The target is an SLH domain-containing protein from Bacillaceae.

Target sequence: MCQFYQIGFEDKVTRAAAAVMIGRALKLDGVKRKTAFEDVNATNFASGSIDSAVKSGIISGYPDHTFKPGEAVTRGQLVIF

Starting antibody Fv, with heavy chain (HC) and light chain (LC) each numbered sequentially: VH: QVQLVQSGAEVKKPGASVKVSCKASGYTFTTSTMHWVRQAPGQGLEWIGKIFPLLGLIHFNQKFEDRATLTVDRSTSTVYMELSSLRSEDTAVYYCAKEYRGYIHYWGQGTTVTVSS VL: DIQMTQSPSSLSASVGDRVTITCRTSGNVYDNLAWYQQKPGKAPKLLIYNADDLEDAVPSRFSGSGSGTDYTLTISSLQPEDFATYYCQHEKDNLLTFGGGTKVEIK

Here is the predicted structure of the unmutated complex.
Amino acid sequence: MCQFYQIGFEDKVTRAAAAVMIGRALKLDGVKRKTAFEDVNATNFASGSIDSAVKSGIISGYPDHTFKPGEAVTRGQLVIF
Amino acid sequence: QVQLVQSGAEVKKPGASVKVSCKASGYTFTTSTMHWVRQAPGQGLEWIGKIFPLLGLIHFNQKFEDRATLTVDRSTSTVYMELSSLRSEDTAVYYCAKEYRGYIHYWGQGTTVTVSS
Amino acid sequence: DIQMTQSPSSLSASVGDRVTITCRTSGNVYDNLAWYQQKPGKAPKLLIYNADDLEDAVPSRFSGSGSGTDYTLTISSLQPEDFATYYCQHEKDNLLTFGGGTKVEIK
């Protein structure tokens, strides 16, 4: 069986992973860099994708200057936005 | 190399509209946000808005949202900024500017728009 | 919305002087702040990004510092080609703001 079936039907990704998936699909610049979010430092694997996706208007952070990179979302929620 | 080439100077009467073009080359047009910034004579920089060309996502400075329109032509890699109901205070140099890694990095040469009776 | 106040609005200085320009923000900008130089008749040029990161090919006499709500652009030894207007810039929630600018005149 393929390794992907170990995740199951309710596949969830973090917001950070979602930002990377969006960045890859849209060919956004993912080079690691500082972001406007106190909870996403420049060494975070998704920092560049988060910065790109937010500044392009595709995804939002929160009013408290956080992105919540570890918070889970579903693949269906990504399609809605 | 990145190039942003804007349309030529415009002279308009109050109440008219102006449409400034910005033709881009040297990068992937659709996936880089384009900003518009203006500068009245002797004044500072004033951000008008931005567009993400691939998805047509637009954000405006609230001051301009009722009068400004941003559009793209992907086939020519061109962004347009249109400002309607012109008044003398809209006399300015208008710049397009390309974002790179979260900051405005490359600027067009500027387009002078003069609004006079 | 974050409001940005630059000071001074203008200054005169001699070649070789240390020049300091400040940008105060109405709320924490988490170092998401840039500095631009604009010479008369020219488009602006990026000098500093992320508050203290020097853009490629910008002379090392330029530096950025600060945090939170208080940021500074420093020119360690002013040169004749540094006659220009300087702007700070911040972007949050897809809304971008420039400071009012600081005009630097060479005596």

Every structure here is computed, and every verdict on binding is a prediction rather than a measurement.

What happens with HC edits K to R at position 50, L to I at 54 and R to T at 101, plus LC N to L at 32? Computed binding goes down sharply, and the starting Fv remains the working design. Originally, HC K50 hydrogen-bonds to the target's K55 backbone, HC L54 rests on target L26, and LC N32 on target A36. HC R101 lies against target V31 and R33 and forms a salt bridge with target D29. The variant cannot be placed reliably, so no single edit can be blamed.

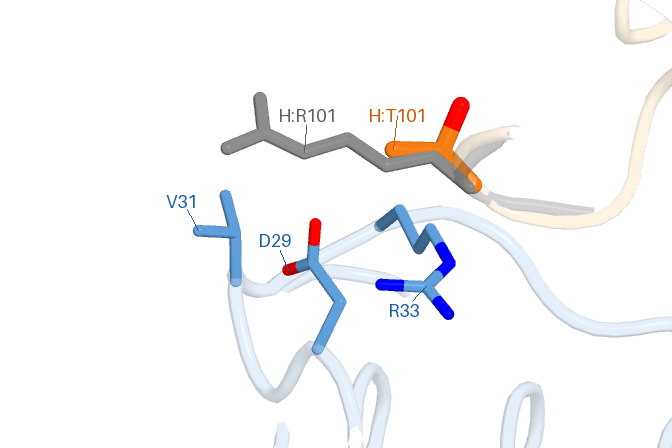
HC R to T at 101, overlaid on the earlier pose near target D29, V31 and R33, with the old side chain gray, the new one orange and target residues blue. Here and below, any dashes link polar atoms that lie close in one sampled model; only those that persist from model to model count as bonds in the text.

How do H to N at HC position 59 and D to E at LC position 53 fare? The pair is predicted to impair binding severely and is dropped. HC H59, in CDR-H2, only grazes target G57, and LC D53, in CDR-L2, only grazes target K34. No dependable pose emerges, and such faint contacts do not explain the loss.

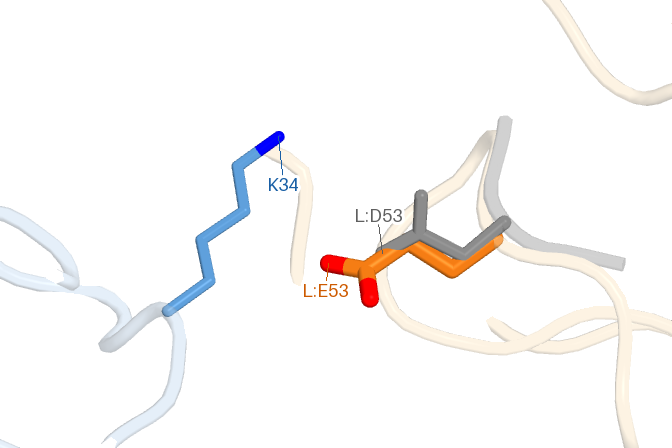
LC D to E at 53, beside target K34.

What about HC L to N at position 57 and R to G at 101, with LC D to P at 53 and N to L at 94? This variant is predicted to bind more weakly and is set aside. HC 57 trades packing on target G57 and I58 for a hydrogen bond to the target's S56 backbone. HC G101 reaches target D29 through its backbone alone. LC P53 makes no lasting contact, and LC 94 exchanges a hydrogen bond to the target's V54 backbone for packing on target K55.

New salt bridges join LC D31 to target K34 and LC E91 to target K55, but apparently cannot offset the losses, which include packing by LC N32 and K92.

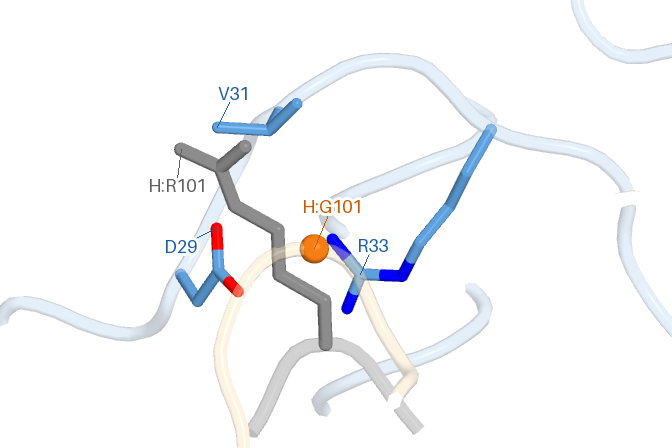
HC R to G at 101, near target D29, V31 and R33.

Does R to G at HC position 101 help alongside E to Q at LC position 91? The combination is computed to be strongly unfavorable and is discarded. It removes the CDR-H3 arginine that pairs with target D29 and neutralizes a CDR-L3 acid at the edge of target K55. Either lost charge could matter, but there is no trustworthy pose to check.

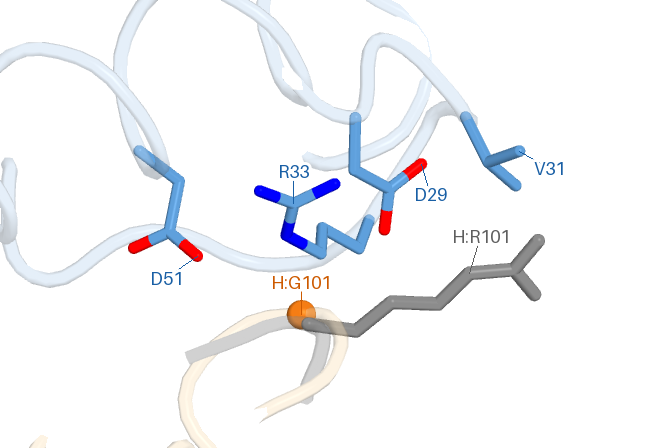
HC R to G at 101, with target D29, V31, R33 and D51.

What follows from HC edits F to I at position 52 and Y to F at 100? Computed binding drops steeply, and neither is kept. HC F52 sits against target L28, S56 and I58, whereas HC Y100 just brushes target D29. A smaller, branched isoleucine may cover that mostly hydrophobic patch poorly, though the paired edits and uncertain pose leave this a guess.

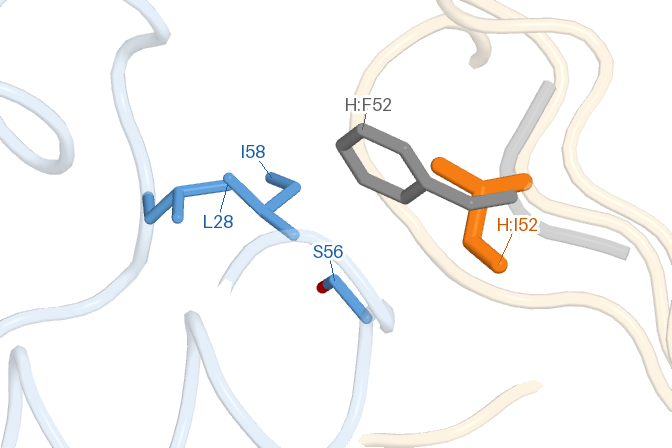
HC F to I at 52, among target L28, S56 and I58.

Suppose R to H at HC position 101 joins N to R at LC position 32? The result is predicted to bind far more weakly, with no reliable pose, and the working design stays. Histidine is shorter than arginine and mostly neutral, so it is a doubtful partner for target D29. LC R32 would also bring positive charge near target K34 and K55.

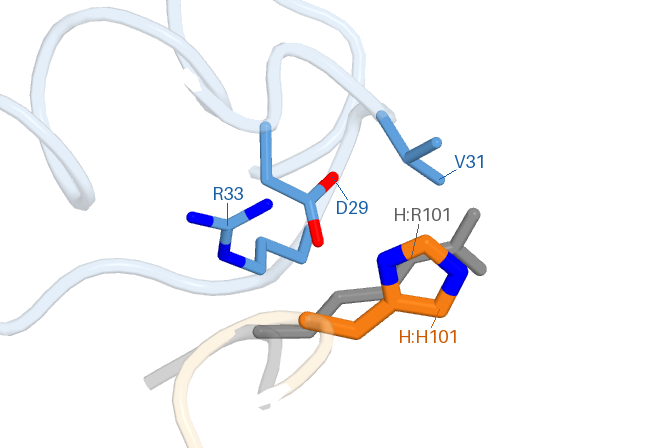
HC R to H at 101, near target D29, V31 and R33.

What do the LC edits Y to H at position 30 and N to D at 32 do? They are predicted to improve binding, and both enter the working design. In CDR-L1, LC Y30 lay against target E38 and H65, while LC H30 lies against target A36 and E38. LC D32 keeps its predecessor's contact with target A36 and adds a salt bridge to target K55. LC D53 now pairs with target K34, although LC N94 loses its hydrogen bond and HC L57 slips off target G57. Better charge matching with the target's lysines is a plausible cause, but neither edit is tested alone.

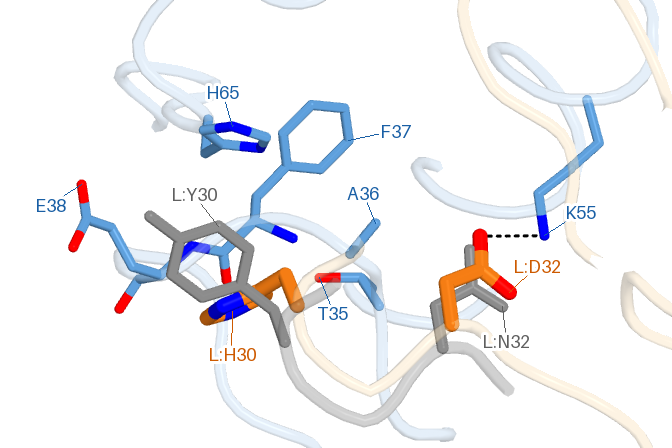
LC Y to H at 30 and N to D at 32, with target A36, E38, K55 and H65.

How does K to Y at LC position 92 turn out? Computed binding goes up, and the edit is carried forward. The lysine in CDR-L3 packed only on target H65. The tyrosine spreads across target A36, F37 and H65 and hydrogen-bonds to the target's Y62 backbone. A broad ring seems to suit this surface better than a flexible, charged chain.

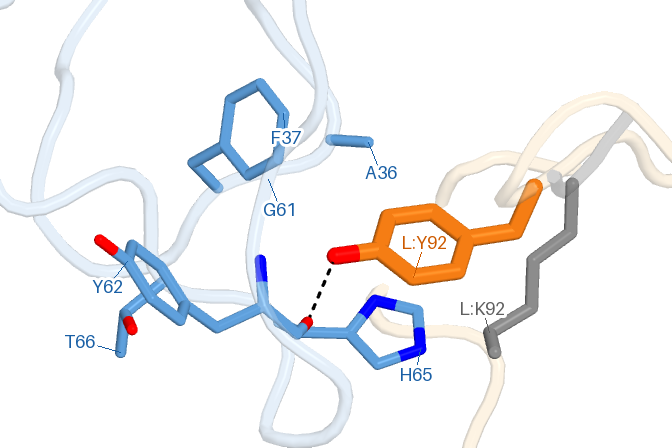
LC K to Y at 92, with target A36, F37, Y62 and H65.

What comes of R to D at HC position 101 with D to K at LC position 53? These edits are predicted to impair binding greatly and are rejected. Each reverses the binder's side of a salt bridge, which would leave HC D101 facing target D29 and LC K53 facing target K34. Repulsion is a reasonable inference, though no firm pose confirms it.

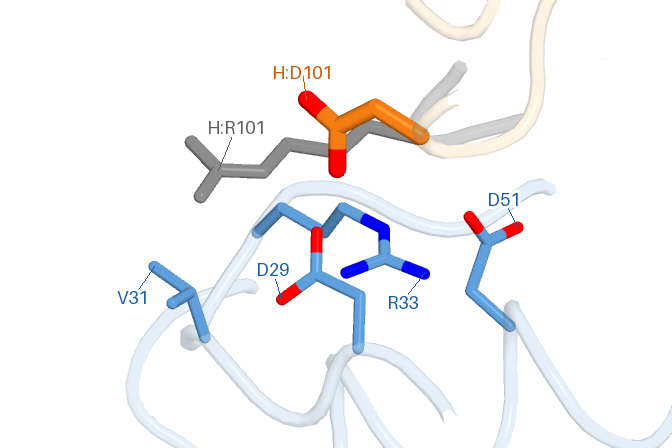
HC R to D at 101, near target D29, V31 and R33.

And HC R to Q at position 101, together with LC D to Y at 32, E to F at 91 and N to G at 94? The set is computed to be highly unfavorable, so the working design is unchanged. Beforehand, HC R101 pairs with target D29, LC D32 touches target A36, LC E91 lies on target K55, and LC N94 skims target V54 and G57. Stripping so much charge may be costly, but without a credible pose the effects cannot be separated.

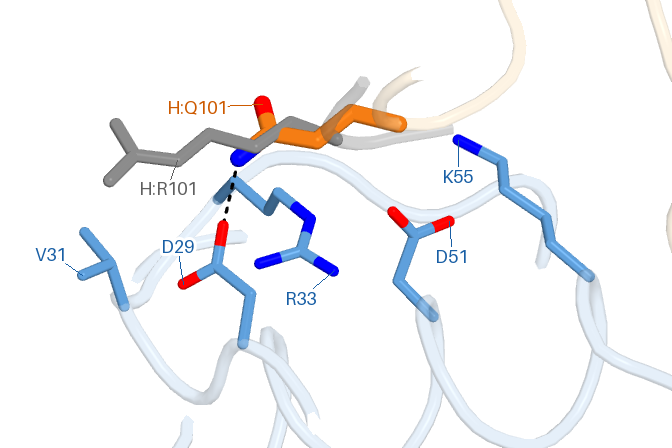
HC R to Q at 101, with target D29, V31, R33 and K55.

What is the effect of HC I to L at position 104 and H to D at 105, with LC Y to F at 92 and L to W at 96? This variant is predicted to bind more tightly and becomes the working design. LC F92 keeps the packing on target A36, F37 and H65 without tyrosine's hydrogen bond. The other edited positions make no steady contact before or after.

Elsewhere, HC T31 meets target L28, HC L57 regains target G57, and the LC H30 backbone hydrogen-bonds to target K34. HC G102 loses its backbone hydrogen bond to target K55, HC R101 packs less on target D29, and LC D32 leaves target A36. The benefit may be indirect and cannot be assigned to one edit.

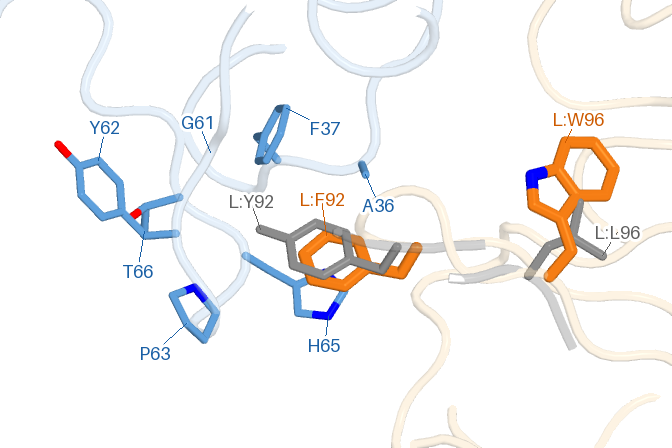
LC Y to F at 92 and L to W at 96, with target A36, F37, Y62 and H65.

What does N to G at LC position 94 do by itself? Computed binding falls a long way, and the asparagine stays. In the working design, it again hydrogen-bonds to the target's V54 backbone, which glycine hardly reaches. LC N50 gains contact with target K34, but LC H30 loses its hydrogen bond to that lysine and LC D32 loses the salt bridge it now makes there. The asparagine may therefore help hold the light chain in place.

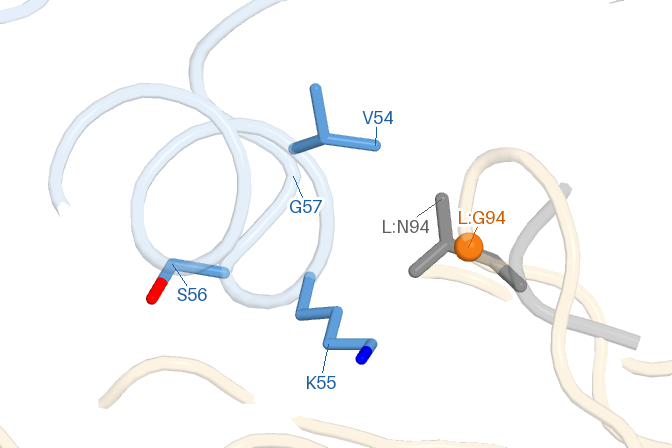
LC N to G at 94, beside target V54 to G57.

How about R to K at HC position 101 alone? It is predicted to bind much more weakly and is not adopted. Lysine preserves the salt bridge with target D29 and, like arginine, lies against the positively charged target R33. What disappears is the packing on target V31. Charge alone seems insufficient, and arginine's reach and flat tip probably matter too.

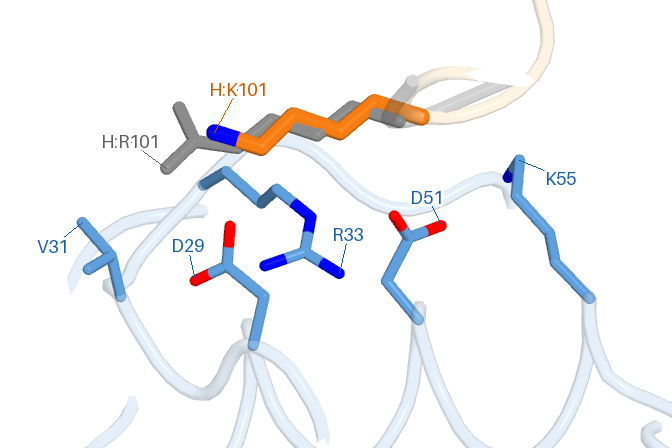
HC R to K at 101, near target D29, V31 and R33.

What results from HC H to R at position 59, with LC D to N at 32, F to Y at 92 and N to P at 94? Binding is predicted to be badly impaired, and the edits are abandoned. The pose shifts, and neither HC R59 nor LC P94 holds a contact, so the hydrogen bond to target V54 is gone. LC N32 cannot form the salt bridge to target K34, LC H30 also lets go of that lysine, and LC Y92 misses target F37. Since tyrosine served well in an earlier round, the other edits are likelier causes.

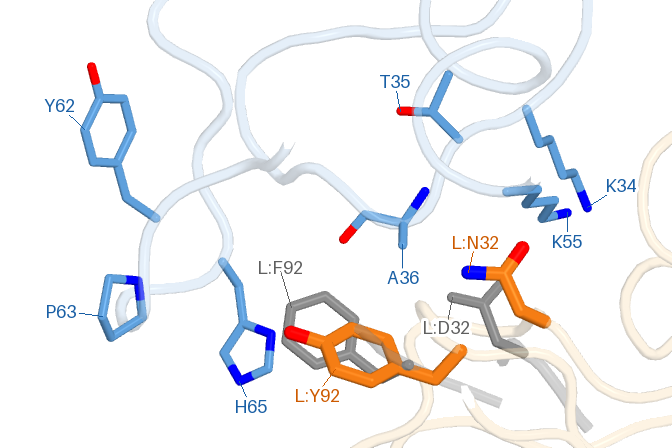
LC F to Y at 92 and D to N at 32, with target K34, A36, K55 and H65.

What does F to G at LC position 92 bring? It is computed to be very unfavorable, and the phenylalanine stays. Removing the ring ends the packing on target A36, F37 and H65, and LC D32 loses its salt bridge to target K34. The ring appears both to cover its own patch and to steady neighboring contacts.

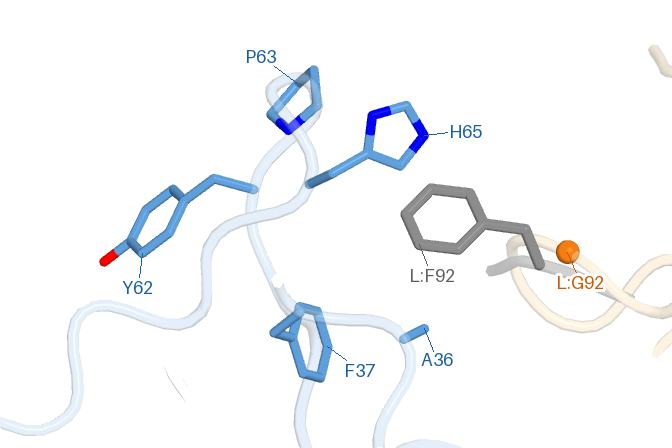
LC F to G at 92, with target A36, F37 and H65.

The best design overall comes from round eleven and is predicted to bind far more tightly than the start, with a confidently modelled interface. It carries HC L104 and D105 and LC H30, D32, F92 and W96.

Its sequence is: VH: QVQLVQSGAEVKKPGASVKVSCKASGYTFTTSTMHWVRQAPGQGLEWIGKIFPLLGLIHFNQKFEDRATLTVDRSTSTVYMELSSLRSEDTAVYYCAKEYRGYLDYWGQGTTVTVSS VL: DIQMTQSPSSLSASVGDRVTITCRTSGNVHDDLAWYQQKPGKAPKLLIYNADDLEDAVPSRFSGSGSGTDYTLTISSLQPEDFATYYCQHEFDNLWTFGGGTKVEIK

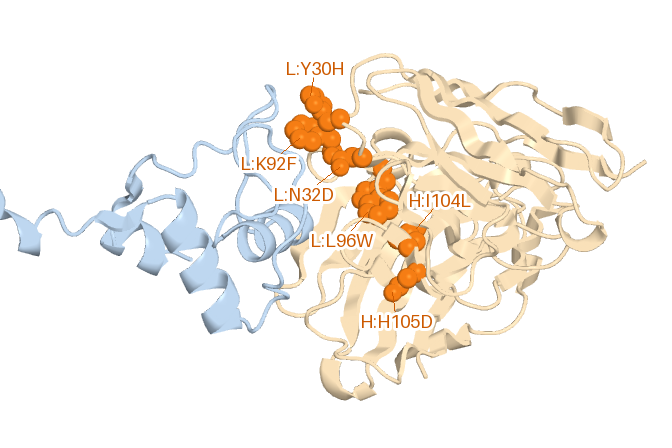
The final complex, with the target pale blue, the binder pale orange and side chains that differ from the start as orange spheres.

For this target, the predictions favor an aromatic ring at LC 92 over target A36, F37 and H65, arginine at HC 101 against target D29 and V31, and asparagine at LC 94 by the target's V54 backbone. Single edits support each of these choices.

With less direct evidence, they favor acids at LC 32 and 91 facing target K34 and K55, histidine at LC 30 by target E38, and lysine at HC 50 reaching the target's K55 backbone. They also favor keeping the hydrophobic HC F52, L54, L55 and L57 over the patch around target L26, L28 and I58.

They argue against glycine at LC 92 or 94, against replacing HC R101 even with lysine, and, more tentatively, against positive charge at LC 32 or 53 near the target's lysines.